# Design review: a minibinder against an ArsR family transcriptional regulator

The target is a transcriptional regulator of the ArsR family.

Target sequence: MKLEIICTRAEADQKQLERCRETLNETSKNIEEISRIMAMAGNEVRLKILFLLSQEKELCPCDFADILEMSVPAISQHIRKMKDVGVITSRRAGQTLFYSLLDKSSDILGKAFSNINDNRKVA

Starting binder sequence: DPYADYVLEAAEYNLYYRRKYLRGEISFNEYFEAMLEAKSELIKKYGVDDDDLEDYDEVFRAFEQ

All structures and outcomes here are computed predictions, not laboratory measurements.

## F32Y/E33Y

On the binder's second helix, F32 nestles among target P61, S76, I79 and Y99, while E33 forms a salt bridge with target R92 and touches L97. The mutant's predicted binding is weaker than that of the starting sequence, which remains the working design. No reliable bound arrangement emerges. Removing the charge opposite R92 or adding a hydroxyl to a largely nonpolar pocket could each be responsible.

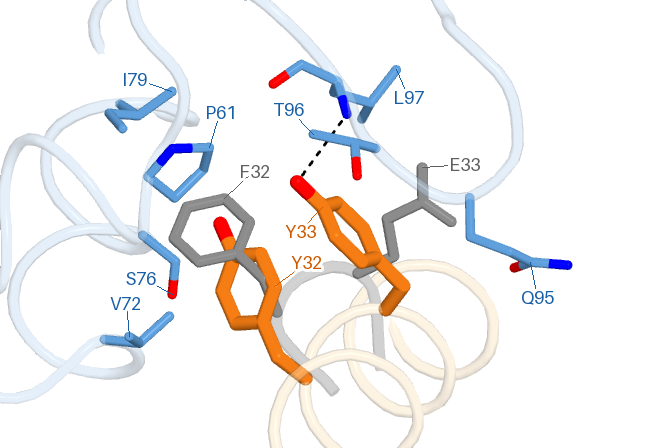
F32Y/E33Y beside target P61, S76, I79 and L97, with old side chains in gray, new ones in orange and target residues in blue. These views use one predicted model apiece and draw its polar contacts as dashes; a bond that most other predictions lack is treated as absent in the text.

## K44E

Binder K44, farther along helix 2, has no lasting contact with the target. With its charge reversed, binding is expected to decrease, and K44 stays. The mutant cannot be placed with confidence, and contacts do not explain why. Another negative charge may unsettle an already acidic binder.

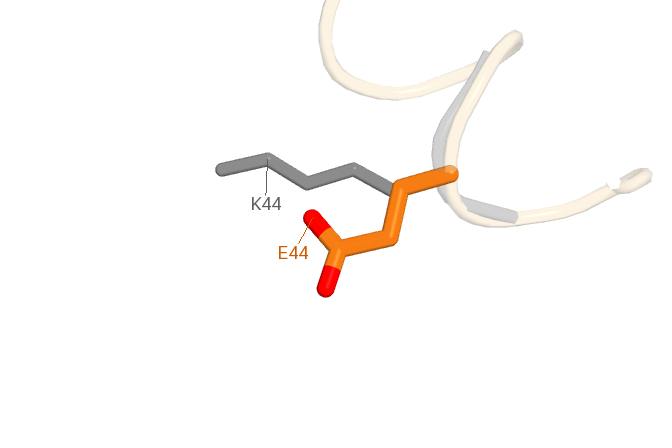
K44E overlaid on the working design's pose, with no target residue near enough to draw.

## K39T/D57W

Binder K39 in helix 2 lies against target P73 and Q77. Binder D57 in helix 3 touches target A74 and hydrogen-bonds to both the backbone and side chain of S71. The prediction is no real gain or loss, so neither mutation is kept.

T39 only grazes target P73, S76 and Q77. W57 retains the A74 contact without the hydrogen bonds, and binder E54 leaves target H78. The large ring may compensate for the lost bonds, or the two mutations may offset each other.

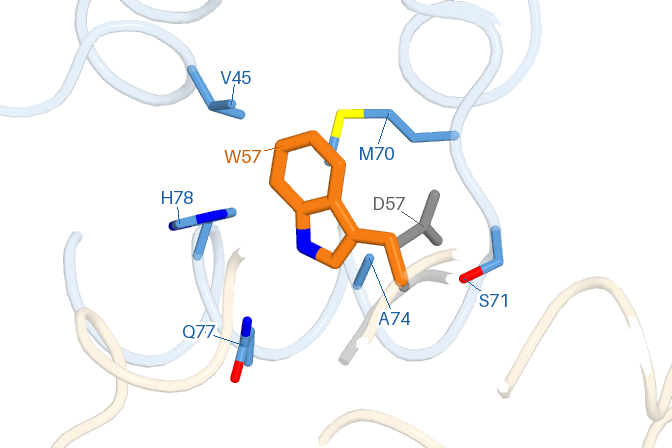
D57W with target M70, S71, A74, Q77 and H78.

## S27N/F28N

Binder S27, in the loop before helix 2, makes no steady contact, whereas its neighbor F28 covers target P61, C62 and V72. Against the working design, this mutant loses on predicted affinity and is set aside. Its position on the target is uncertain. Replacing an aromatic ring with a small polar amide over a hydrophobic patch is the likelier cause, although S27N may contribute.

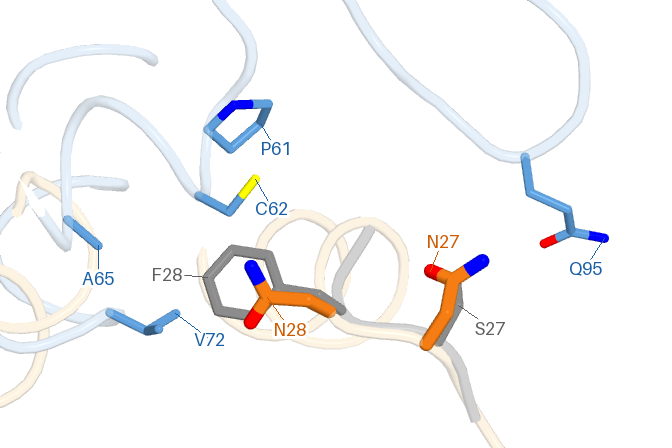
S27N/F28N overlaid on the working design's pose, near target P61, C62, A65 and V72.

## A10I/L36M/R61K

Binder A10 in helix 1 has no regular target partner, and L36 in helix 2 rests on target S76 and R80. Binder R61 in helix 3 hydrogen-bonds to the backbone of target E69 and M70 and touches M70 and S71. The mutant is predicted to gain affinity and becomes the working design.

I10 reaches target P73, M36 keeps the leucine's partners, and K61 retains the E69 bond and M70 contact. Elsewhere, binder N29 gains target L97, while binder D50, L53 and E54 lose contacts with target K81, Q77 and N43, respectively. Extra nonpolar cover for P73 may help, but this comparison cannot apportion credit.

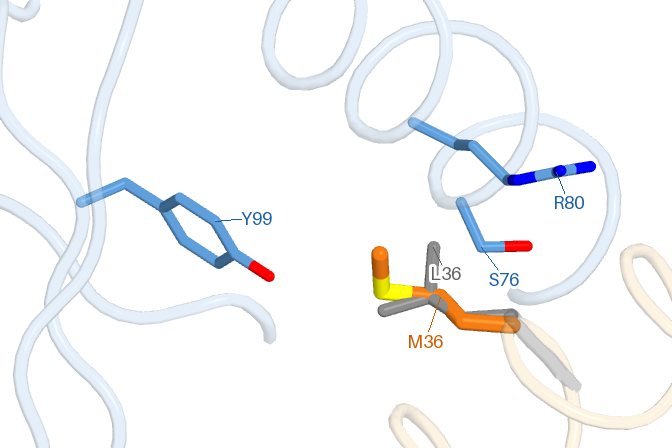
L36M with target S76, R80 and Y99.

## E33Q

Binder E33 still pairs with target R92 and leans on L97. The E33Q mutant loses a great deal of computed affinity, so the glutamate stays. No dependable complex is found. Glutamine has nearly the same shape but no charge, which points to the salt bridge as an important anchor.

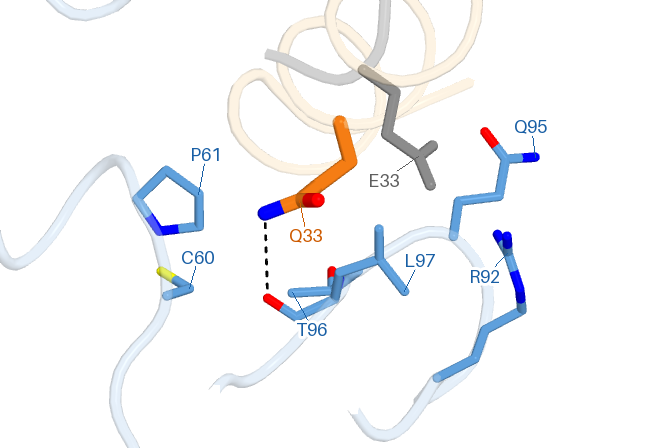
E33Q with target R92, Q95, T96 and L97.

## M36L

This mutation restores leucine where binder M36 meets target S76 and R80. Modelled binding is on par with the working design, which keeps M36. L36 touches only S76, binder L53 regains target Q77, and binder F32 loses target I75. Either side chain seems adequate here, suggesting that the earlier gain owes more to A10I, R61K or both.

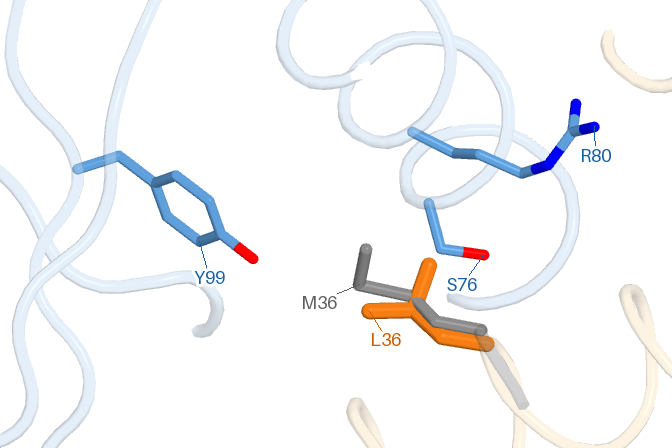
M36L with target S76, R80 and Y99.

## E30Y

Binder E30 sits early in helix 2 without a persistent target contact. With tyrosine there, binding is expected to fall sharply, and the mutation is discarded. The mutant has no well-defined placement, and no lost contact accounts for that. An acidic residue near a helix's amino end often stabilizes it, so the effect may lie within the binder.

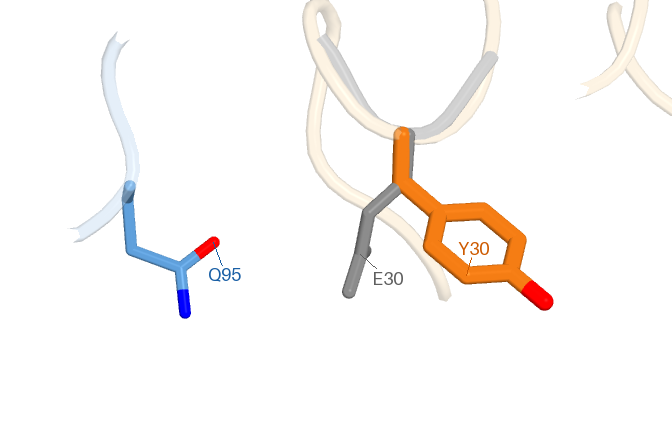
E30Y overlaid on the working design's pose, near target Q95.

## N29T/D51Y/D57V

Binder N29 in helix 2 hydrogen-bonds to the backbone of target Q95 and touches T96 and L97. The backbone of binder loop residue D51 bonds to target K81, while binder D57 bonds to target S71 and contacts M70 and A74. This mutant is one to drop, with far worse predicted binding. Its bound geometry is unresolved. Threonine and valine both branch close to the backbone, which could weaken their helices as well as cost hydrogen bonds, but the three effects cannot be separated.

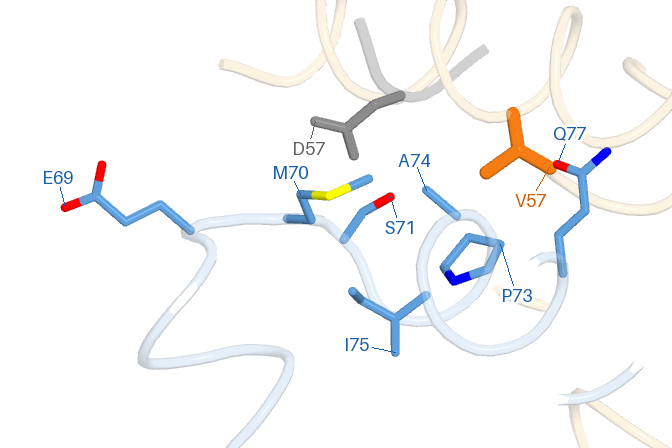
D57V overlaid on the working design's pose, near target M70, S71, P73 and A74.

## Y3W/D57K

Binder Y3 in helix 1 has no steady partner on the target, while D57 accepts hydrogen bonds from target S71. Against the working design, the mutant loses heavily on modelled affinity and is not kept. It finds no convincing fit. Lysine cannot accept those bonds and would put a positive charge near the start of a target helix, where a negative one is usually favored. Y3W may share the blame.

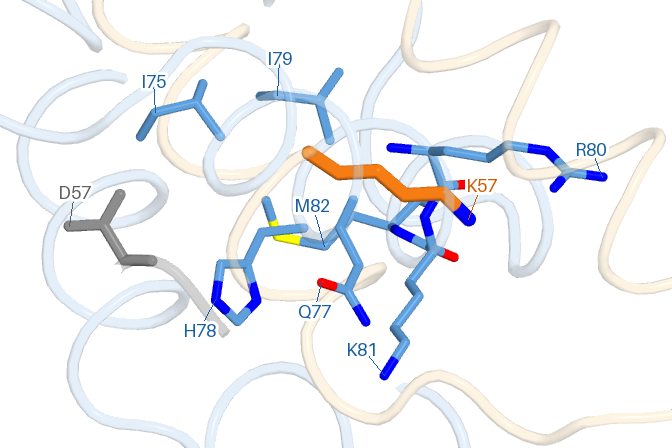
D57K overlaid on the working design's pose, with target I75, Q77, H78 and K81.

## D57H

Here binder D57, bonded to target S71 between M70 and A74, changes alone. The mutant is predicted to lose much of its affinity, so aspartate remains. New contacts cannot be assigned reliably, but histidine probably fails to reproduce the grip on S71. That grip is not an absolute requirement, since K39T/D57W holds level without it in the starting background, perhaps through compensation that histidine lacks.

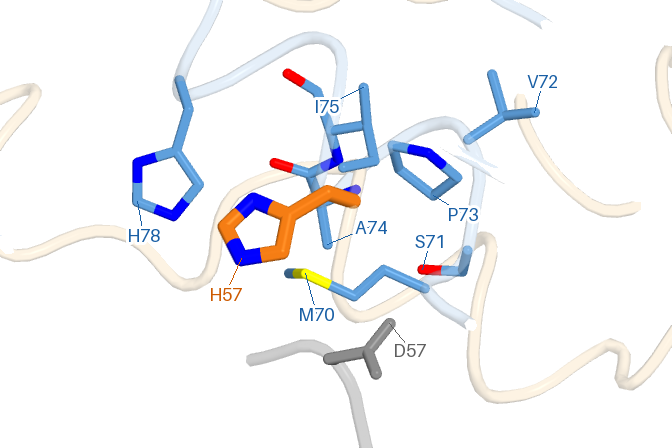
D57H overlaid on the working design's pose, near target M70, S71 and A74.

## L53F

Binder L53 lies in the loop before helix 3 and has no stable target contact in the working design. The mutant suffers a large loss of computed affinity and is rejected. No trustworthy complex emerges, and contacts offer no explanation. A bulkier ring might distort the loop that positions helix 3.

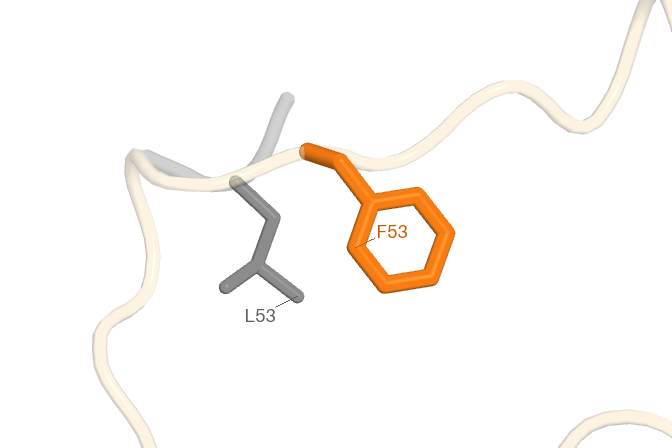
L53F, with no target residue close enough to show.

## N14V

Binder N14 in helix 1 touches target P73. Predicted binding of the valine mutant is weaker than that of the working design, so N14 stays. V14 still meets P73, binder D50 gains target Q77, and binder E64 touches target S71 and bonds to the backbone of V72. These added contacts leave the loss unexplained, and show that a busier interface need not be a better one.

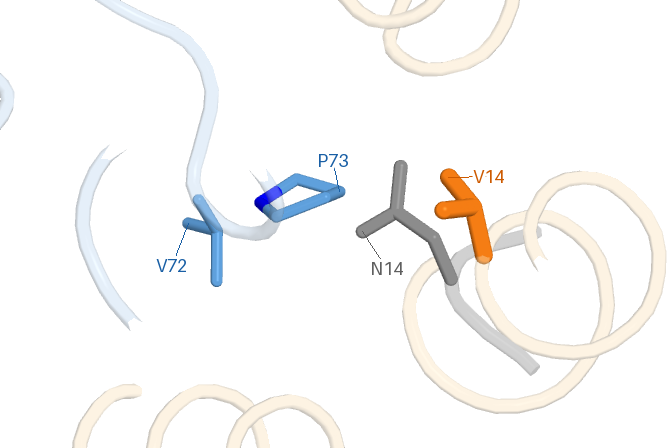
N14V with target V72 and P73.

## D57L/F60W

Both positions lie in binder helix 3, where D57 bonds to target S71 and F60 rests on target P73. With both changed, binding is expected to decrease, and the working design stands. The mutant's binding mode is unclear. Leucine's side chain cannot hydrogen-bond to S71, and tryptophan may crowd P73, so either could be at fault.

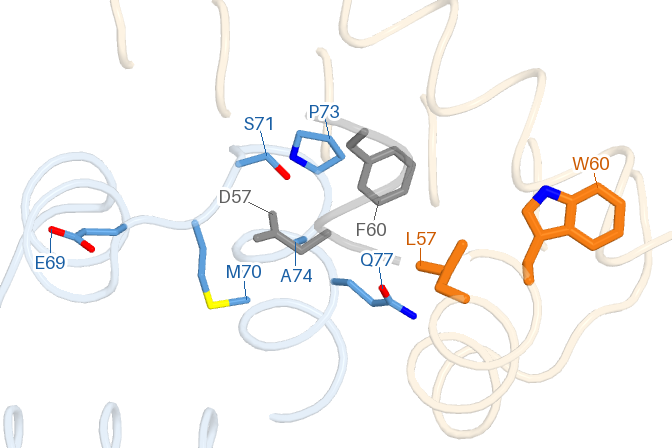
D57L/F60W overlaid on the working design's pose, near target M70, S71, P73 and A74.

## Y31W/F60Y

Binder Y31 in helix 2 contacts target V72, and binder F60 contacts the adjacent P73. This mutant is a keeper: it is predicted to bind far better and becomes the working design.

W31 and Y60 keep the same partners. Binder F32 adds target V72, binder K39 adds target S76, and binder D50 forms a salt bridge with target R80. Meanwhile binder N29 leaves target T96 and L97, and binder M35 leaves P73. The larger aromatics may seat the helices better around V72 and P73, though neither mutation is tested alone.

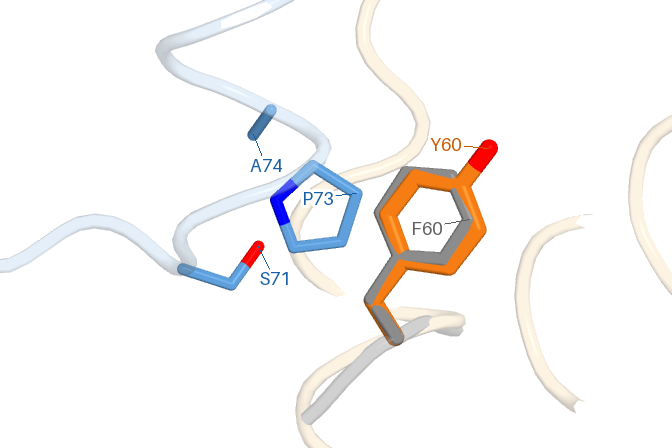
F60Y with target S71, P73 and A74.

## K39Q

Binder K39 now hydrogen-bonds to the backbone of target P73 and lies against P73, S76 and Q77. The K39Q mutant wins on predicted affinity and is carried forward.

Q39 keeps the backbone bond, adds hydrogen bonds to target S76 and R80, and contacts Q77 and R80. Binder N29 gains target P61, the backbone of binder E54 bonds to target Q77, and binder F32 loses target V72. A neutral amide that both donates and accepts hydrogen bonds probably suits this site better than a positive charge beside R80. It also reaches farther than the threonine tried earlier.

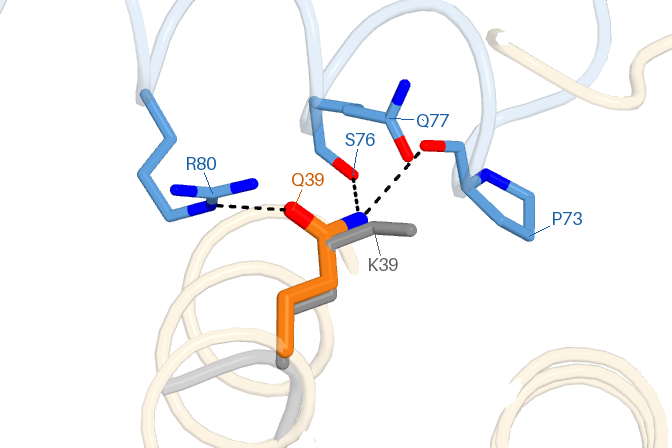
K39Q with target P73, S76, Q77 and R80.

## A10I/Y31W/L36M/K39Q/F60Y/R61K

The best design overall combines these six mutations. Its interface is modelled with confidence, and its predicted binding is far better than that of the start.

Final binder sequence: DPYADYVLEIAEYNLYYRRKYLRGEISFNEWFEAMMEAQSELIKKYGVDDDDLEDYDEVYKAFEQ

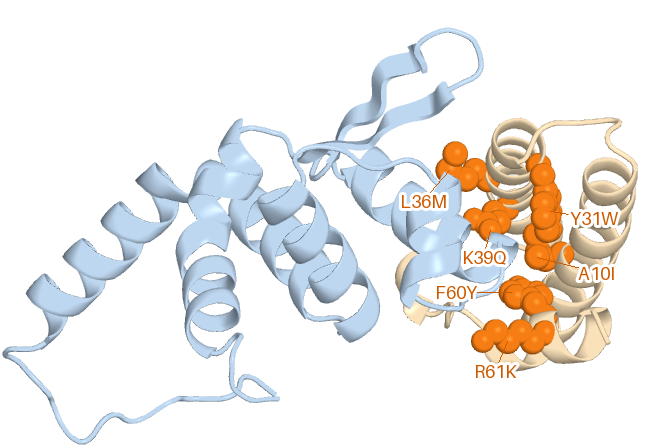
The whole final complex, with the target in pale blue, the binder in pale orange and side chains that differ from the start as orange spheres.

The predictions favor a hydrophobic, largely aromatic center. Binder F28 and F32 cover the patch around target P61, while binder W31, M35 and Y60 surround target V72 and P73. The support for W31 and Y60 applies to them as a pair. At binder position 36, methionine and leucine serve about equally.

Around that center, they favor specific polar partners on the binder: a negative charge at 33 for target R92, glutamine at 39 for target S76 and R80, and aspartate at 57 for target S71. Single mutations support each choice. Binder N29, D50 and K61 add polar links whose separate value is untested.

The predictions argue against neutralizing binder E33 or placing valine at 14 or histidine at 57. Combined mutants also cast doubt on asparagine at 28, tyrosine at 32, and valine, leucine or lysine at 57. Binder positions without steady contacts deserve care too, since E30Y, K44E and L53F all weaken predicted binding.